# Nanobody substitutions against an Xcc1710-like domain

The target was a bacterial Xcc1710-like domain-containing protein: MLHQQSTPNVNTIRAIEPGRIKINDQFYDNSLLVTAEIIDNNWIVNKPEELTVEIIEELLNHQPEIIIIGSGLKHHFLDPMLTLTATQQGIGIEIMTTEAACHTYNILIGEDRDVLAALII

The starting binder was a 118-residue nanobody: EVQLQESGGGLVQAGGSLRLSCAASGSISRYALLGWYRQAPGKQREVVAVILKTGKIAYVDSVKGRFTISRDNAKNTVYLQMNSLKPEDTAVYYCNVYDNEKGRSGEWGKGTLVTVSS

Predicted starting complex, target first:
């Protein structure tokens, strides 16, 4: 029996470098949203302090199972007032550094979970 | 920074109702979120309900269907209508506001005590 290397058909984060990340075969140096099917590199959030109620609600409109927010280089806290609408809909929402978010995204994608990563770069 | 004053608490029998009010010292229309928290004896303060500037509302599961949050921007007041009260709802209730730039206000009011007897 021959061993085959499977290539994922889903967006996978391949490298994390200062100021940019590689998804599949391309580098991105601006904040972005990524799911198994979509890369949206028009996300305007550059610092975790710019996360607004409206931005959280926009992420929820994608209706994933889980939202992972990468806050850049430093940990950032989300007040429960911001996340209650997600919790009520049964959508998981977590914030962590962007590096941790990238690793968590890849794990969840590898488990075939419906994850949206919102990554501040 | 806005000052918040909660009122309307009291002693009520299980199955009863209370309406809480939160009077703000200034305009509440500019805040992205308004909400209610509660703190039972020996427990941490927990969010109970929020209302967004858009009018969207969310509740913690334990009060959904029994509690209703509302706002009156002209009176700078947030309300919590609590129906079908249970002993588990016994707590000090607090309101708060969330500013997109500054976050949740760091200043809490004194709260209003709700005691639900069986």
């Amino acid at each position: 029996m021959l061993h085959q290397q499977s290539t994922p058909n889903v967006n996978t984060i391949r490298a994390i470098e200062p100021g940019r990340i590689k998804i599949n075969d391309q580098f991105y140096d601006n904040s972005l949203l990524v799911t198994a099917e979509i890369i949206d590199n028009n996300w305007i959030v550059n610092k975790p302090e710019e996360l607004t109620v409206e931005i959280i609600e926009e992420l929820l409109n994608h209706q994933p199972e889980i939202i992972i927010i990468g806050s850049g280089l430093k940990h950032h806290f989300l007040d429960p007032m911001l996340t209650l609408t997600a919790t009520q809909q049964g959508i998981g929402i977590e914030i962590m550094t962007t590096e941790a978010a990238c690793h968590t995204y890849n794990i969840l994608i590898g488990e075939d979970r419906d994850v949206l990563a919102a990554l501040i770069i | 920074e806005v000052q918040l004053q909660e009122s309307g608490g009291g002693l009520v029998q299980a199955g009863g109702s209370l309406r809480l009010s939160c009077a703000a010292s200034g305009s509440i229309s500019r805040y992205a979120l308004l909400g209610w928290y509660r703190q039972a004896p020996g427990k941490q303060r927990e969010v109970v309900a929020v209302i967004l500037k858009t009018g969207k509302i969310a509740y913690v599961d334990s009060v959904k269907g029994r509690f209703t949050i509302s706002r009156d921007n002209a009176k700078n007041t947030v309300y919590l209508q609590m129906n079908s009260l249970k002993p588990e709802d016994t707590a000090v209730y607090y309101c708060n506001v969330y500013d997109n730039e500054k976050g949740r206000s760091g200043e809490w009011g004194k709260g209003t005590l709700v005691t639900v007897s069986s």

The site was mostly helical, with a hydrophobic patch (target Val53, Pro80, Met81, Leu82 and Leu84) bordered by acidic Glu54, Glu57 and Asp79 and polar Thr52, Thr85 and Gln88. The nanobody met it with all three CDR loops and framework residues Tyr37 and Val47. Numbering is sequential along each chain and follows no antibody scheme.

All structures and binding effects described here were predicted, not measured. Each round modified the incumbent, the best design up to that point, and was compared with it.

## 1. N100D and G103P

N100D with G103P ranked far lower than the starting design, which was kept. In CDR3, Asn100 had rested against target Thr52 and hydrogen-bonded to Glu54 and the Val53 backbone, while Gly103 had no lasting contact. The variant could not be placed reliably. An added negative charge and a stiffer loop may have suited this particular background poorly.

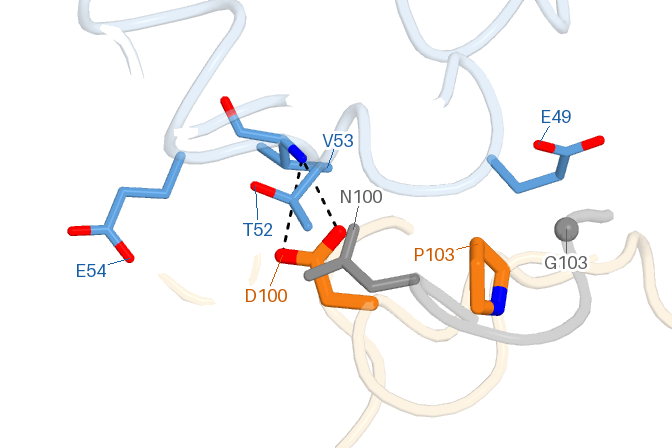
N100D and G103P near target Thr52, Val53 and Glu54, with old side chains gray, new ones orange and target residues blue. Dashes in these pictures mark polar contacts in a single prediction; a bond that most other predictions lack is treated as absent in the text.

## 2. L33A and T54S

L33A and T54S together scored above the starting design and became the incumbent. Leu33 in CDR1 had lain against target Val53, Met81 and Leu82, whereas Ala33 reached only Met81. CDR2 position 54 made no steady contact as threonine or serine. The contacts did not explain the gain, although less bulk may have let the nanobody settle more comfortably.

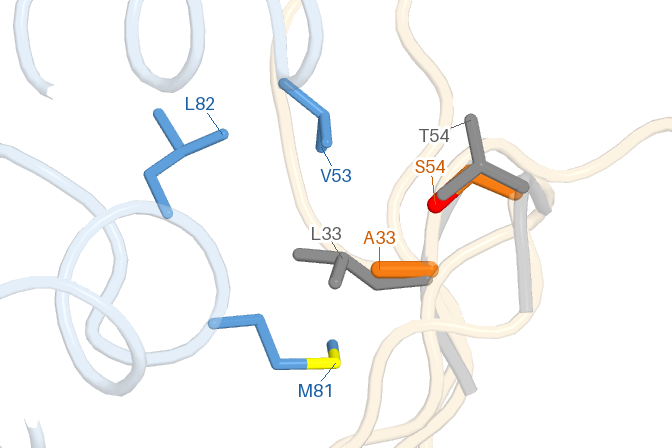
L33A and T54S with target Val53, Met81 and Leu82.

## 3. A32R and L34I

The CDR1 substitutions A32R and L34I were predicted to be severely damaging and were dropped. Ala32 had sat against target Val53, and Leu34 had only grazed Met81. No dependable binding arrangement emerged, possibly because a long, charged arginine did not fit where a methyl group had met a hydrophobic surface.

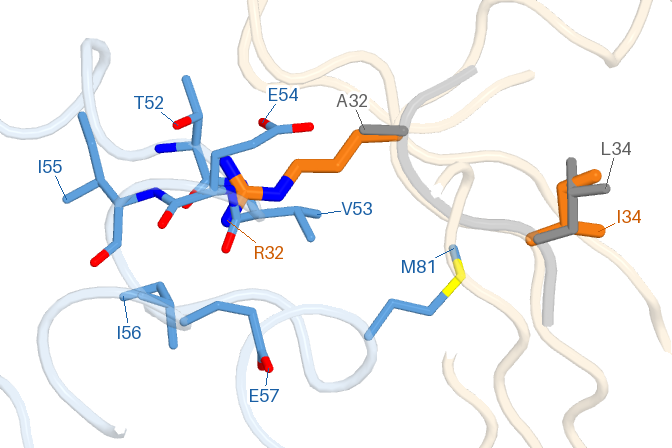
A32R and L34I laid onto the earlier design's pose, near target Val53, Glu54 and Met81.

## 4. L34A and Y59N

L34A with Y59N was predicted to be tolerated, but brought no gain and was not adopted. Ala34 brushed target Met81 as leucine had. In CDR2, Asn59 kept the hydrogen bond to target Gln88. That bond came from the binder's backbone, which probably explains why the tyrosine ring was dispensable.

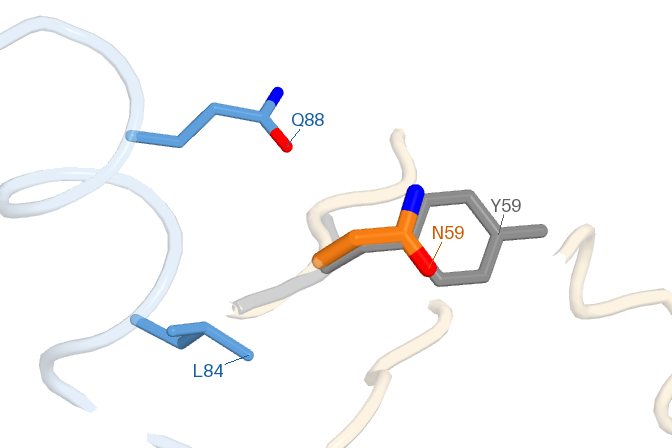
Y59N beside target Leu84 and Gln88.

## 5. L52V and N100L

With L52V and N100L, the design scored far below the incumbent, which stayed. Leu52 in CDR2 had contacted target Val53 and Glu57, and valine has a shorter reach. Leucine at binder position 100 could not form side-chain hydrogen bonds at the target's Val53–Glu54 edge. Either loss might explain why the model found no convincing complex.

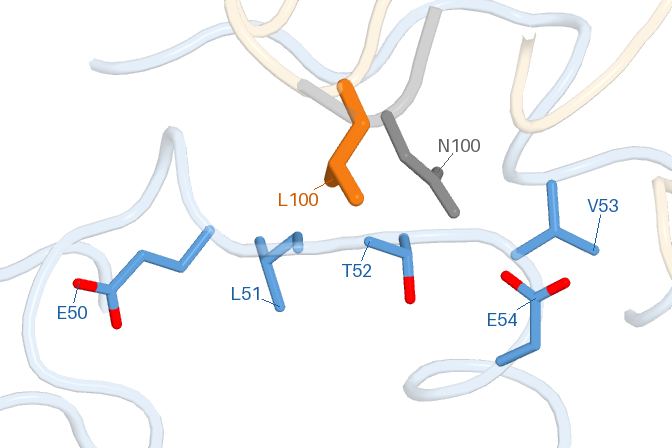
N100L near target Thr52, Val53 and Glu54.

## 6. A58M and N100W

A58M plus N100W ranked far lower and was discarded. Ala58 in CDR2 had nestled against target Leu84, Thr85 and Gln88, where methionine may have lacked room. Tryptophan replaced the compact, polar Asn100 with a bulky ring. The binder's placement became uncertain, and the two effects could not be separated.

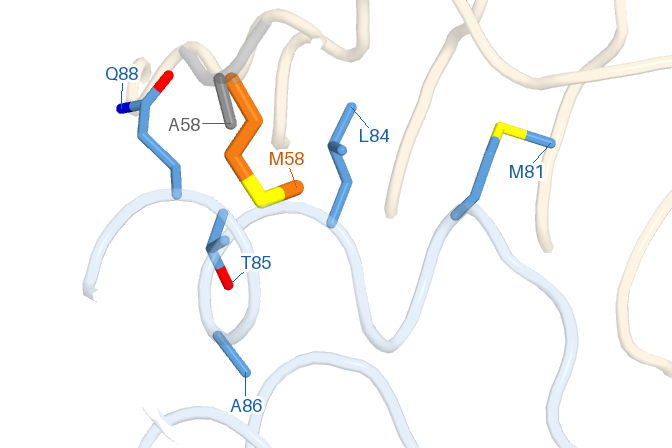
A58M laid onto the earlier design's pose, near target Leu84, Thr85 and Gln88.

## 7. K56S and S105I

K56S and S105I ranked about level with the incumbent and were not retained. Lys56 in CDR2 had touched target Thr85 and formed a salt bridge with Glu57. Ser56 hydrogen-bonded to that glutamate instead, as did the binder's Ser54, perhaps compensating. In CDR3, Ile105 gave up serine's hydrogen bond to target Asp79 and made no stable contact. Neither original interaction appeared essential.

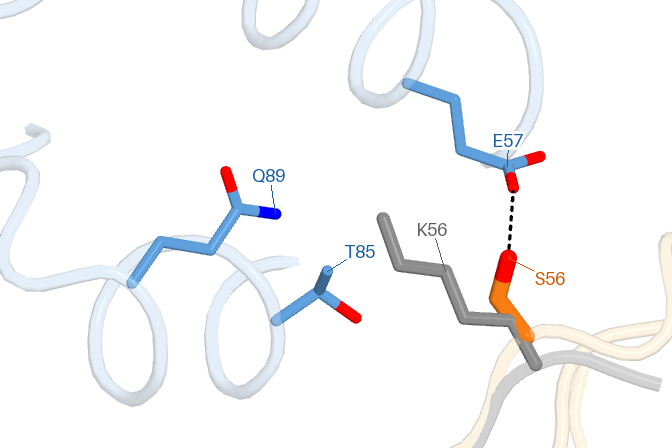
K56S with target Glu57, Thr85 and Gln89.

## 8. A32S and K102R

The combination of A32S and K102R was predicted to be neutral, leaving the incumbent in place. Ser32, close to alanine in size, still lay against target Val53. CDR3 position 102 had no persistent contact as lysine or arginine. The bond from binder Ser54 to target Glu57 appeared again, without lifting the ranking.

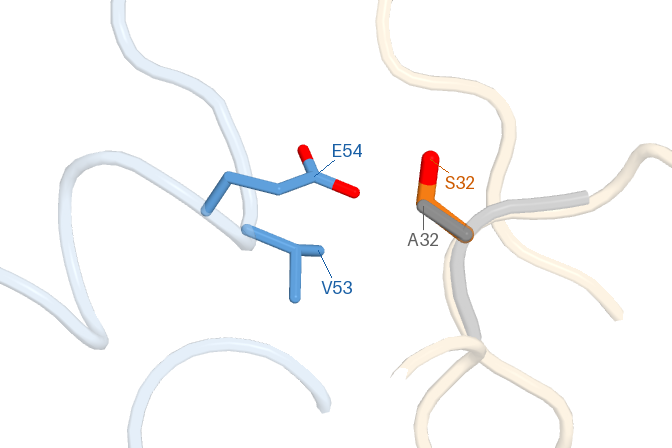
A32S beside target Val53 and Glu54.

## 9. A32R and Y98I

A32R paired with Y98I scored far below the incumbent and was set aside, with no trustworthy binding mode. Tyr98 in CDR3 had spread across target Asp79, Met81 and Leu82, a surface isoleucine would probably cover less well. Arginine at binder position 32, facing target Val53, had also featured in round 3, so it might have been responsible regardless.

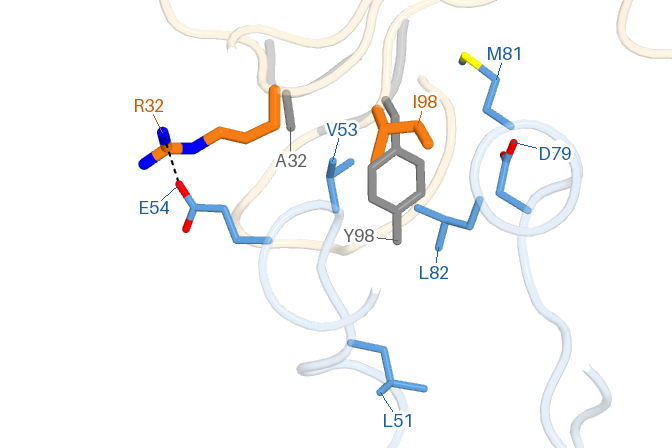
Y98I and A32R with target Val53, Asp79, Met81 and Leu82.

## 10. L34I and S105V

L34I with S105V ranked lower and was not kept. Ile34 still skimmed target Met81, while Val105 traded serine's hydrogen bond to Asp79 for a faint touch. A nonpolar group suits a carboxylate poorly, but round 7 had lost the same bond without a net penalty, so the cause remained unclear. The complex held together with Ile34, pointing to Arg32 as the likelier problem in round 3.

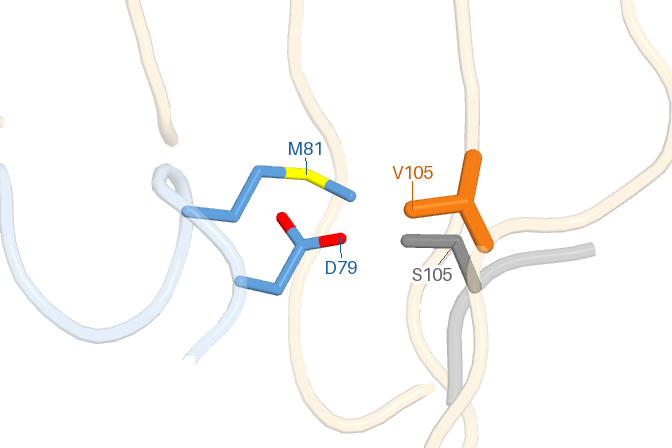
S105V near target Asp79 and Met81.

## 11. V50H and Y98F

V50H and Y98F were predicted to be strongly damaging, and the incumbent stood. Phe98 kept tyrosine's contacts with target Asp79, Met81 and Leu82. In CDR2, His50 kept valine's contacts with target Met81 and Leu84 and added hydrogen bonds to Thr85 and the Met81 backbone.

However, binder Leu52 lost target Glu57, and binder Lys56 and Ala58 lost Thr85. The larger histidine may have wedged CDR2 away from the surface, though the missing tyrosine hydroxyl could also have mattered.

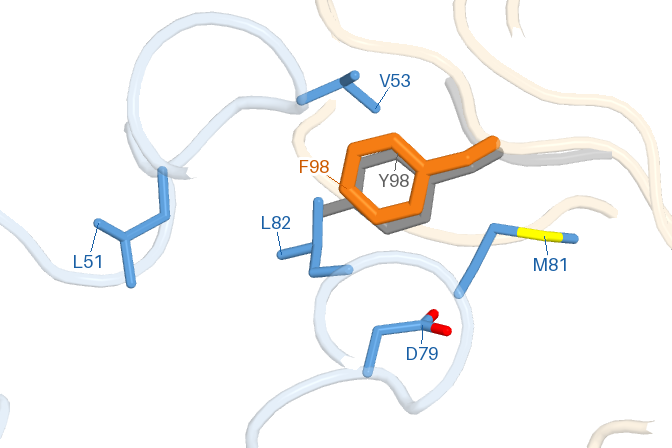
Y98F with target Leu51, Asp79, Met81 and Leu82.

## 12. N100S and S105Y

After N100S and S105Y, the design ranked far lower and was dropped. Serine may have been too short to reproduce Asn100's bonds to target Val53 and Glu54. Tyrosine put a rigid ring where Ser105 had bonded to target Asp79. With the complex poorly defined, neither explanation could be checked.

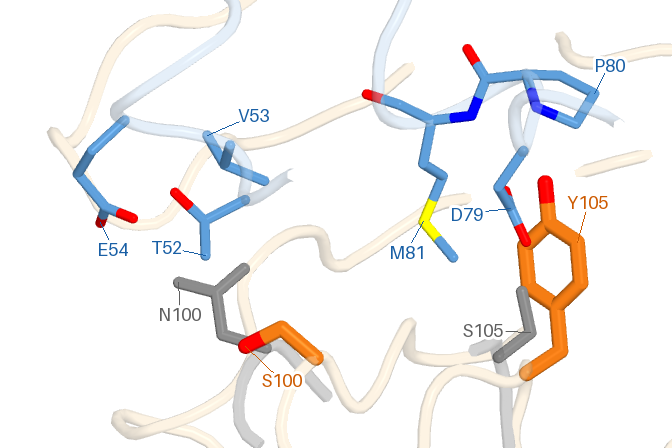
N100S and S105Y laid onto the earlier design's pose, near target Val53, Glu54, Asp79 and Met81.

## 13. A32W and L34F

A32W and L34F scored far below the incumbent and went no further. They placed aromatic rings at CDR1 positions facing target Val53 and Met81, and no credible arrangement resulted. Alongside the arginine and serine variants, this suggested that size limited binder position 32, although Phe34 may have contributed.

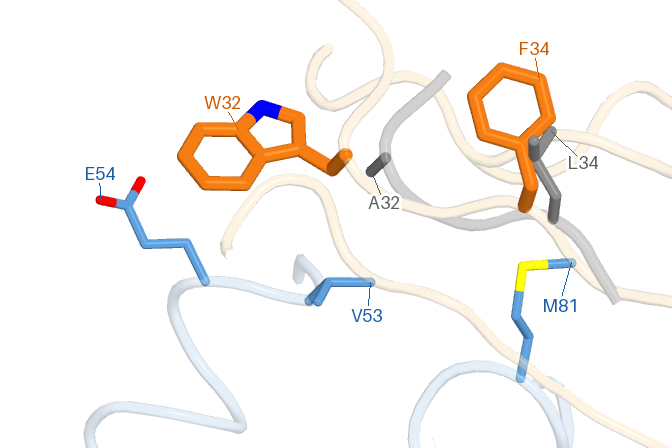
A32W and L34F with target Val53, Glu54 and Met81.

## 14. A32G and S105R

A32G with S105R was predicted to be advantageous and became the new incumbent. Gly32 kept only a glancing contact with target Val53. Arg105 replaced serine's hydrogen bond with a salt bridge to target Asp79 and also lay against Met81, a natural fit for a long side chain with a positive tip.

Elsewhere, binder Tyr98 gained a hydrogen bond to the target's Leu51 backbone, and binder Ser54 bonded to target Glu57. Extra room in CDR1 and the new charge pairing could both have helped.

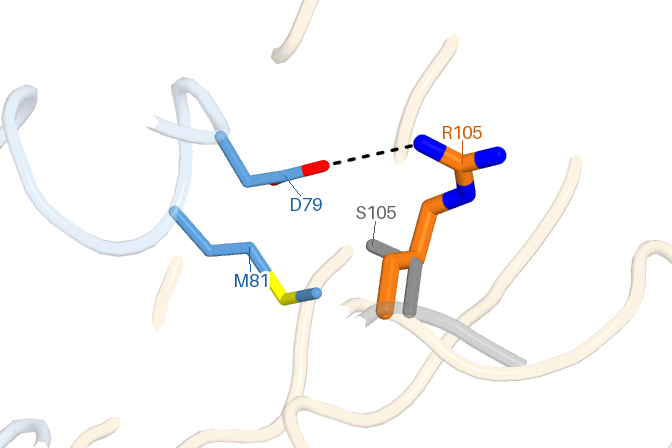
S105R with target Asp79 and Met81.

## 15. G32Y and G103Q

G32Y and G103Q ranked far lower than the new incumbent and were not carried forward. Gly32 had been close to target Val53, and Gly103 had lightly brushed target Glu49, Leu51 and His76. The variant had no well-defined position on the target. Tyr32 matched the pattern of large residues faring badly there, leaving glutamine's own effect unknown.

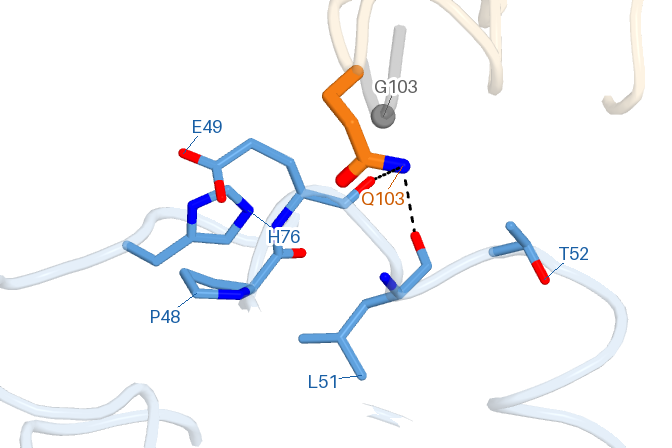
G103Q near target Glu49, Leu51 and His76.

## 16. N100D and G103P

N100D and G103P, the pair from round 1, scored above the incumbent and were adopted. Asp100 lay against target Thr52 and Val53 and hydrogen-bonded to the backbone of Val53 and Glu54. Aspartate accepts bonds from backbone NH groups well, which may have offset the like charge of nearby Glu54. Pro103 replaced glycine's faint contacts by resting on target Glu50 and Thr52, and may have steadied the loop.

The background now included A32G, L33A, T54S and S105R. Some of these presumably positioned CDR3 so that a formerly damaging pair could help.

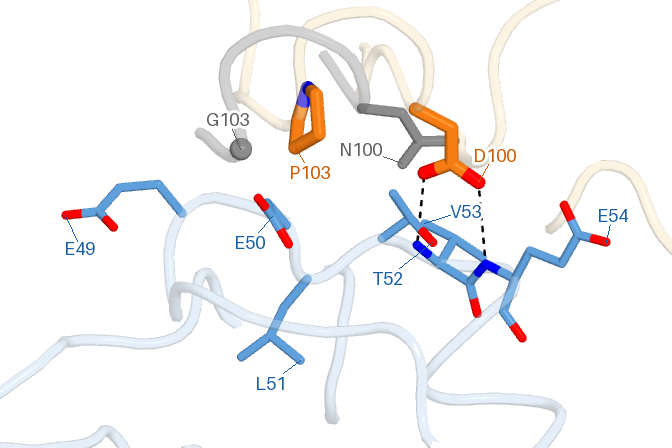
N100D and G103P with target Glu50, Thr52, Val53 and Glu54.

## The resulting design

The best design overall carried A32G, L33A, T54S, N100D, G103P and S105R: EVQLQESGGGLVQAGGSLRLSCAASGSISRYGALGWYRQAPGKQREVVAVILKSGKIAYVDSVKGRFTISRDNAKNTVYLQMNSLKPEDTAVYYCNVYDDEKPRRGEWGKGTLVTVSS

It ranked far higher than the starting nanobody, and its interface was predicted with confidence.

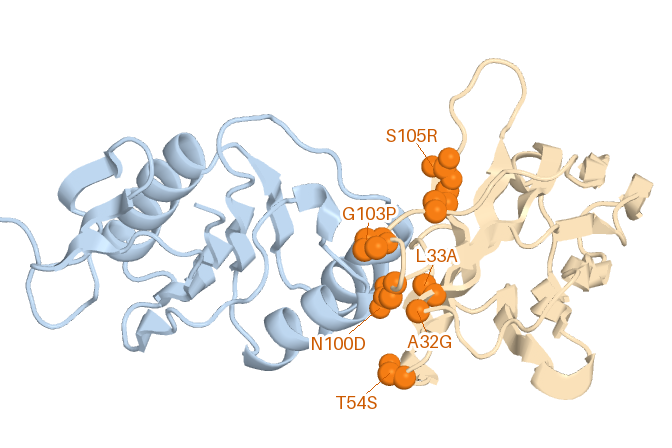
The whole final complex, with the target pale blue, the binder pale orange and side chains that differ from the start as orange spheres.

## What this target wants from a binder

The predictions favored covering the target's hydrophobic patch, centered on Met81, with binder Tyr37, Val47, Val50, Leu52, Ala58 and Tyr98. Small residues suited binder positions 32 and 33. Every variant with arginine, tryptophan or tyrosine at 32 ranked far lower, as did those enlarging 50 or 58 or replacing Tyr98, though each included a second substitution.

Around the patch, the predictions favored polar partners: Arg105 and Tyr37 for target Asp79, Ser54 for target Glu57, and the backbone of binder residues 57 and 59 for target Gln88. Position 100 did best with asparagine or aspartate bonding at the target's Val53–Glu54 backbone, while variants with leucine, tryptophan or serine there fared badly. Asp100 and Pro103 were favored only after the other substitutions were in place, so that pair should not be assumed to transfer to a different background.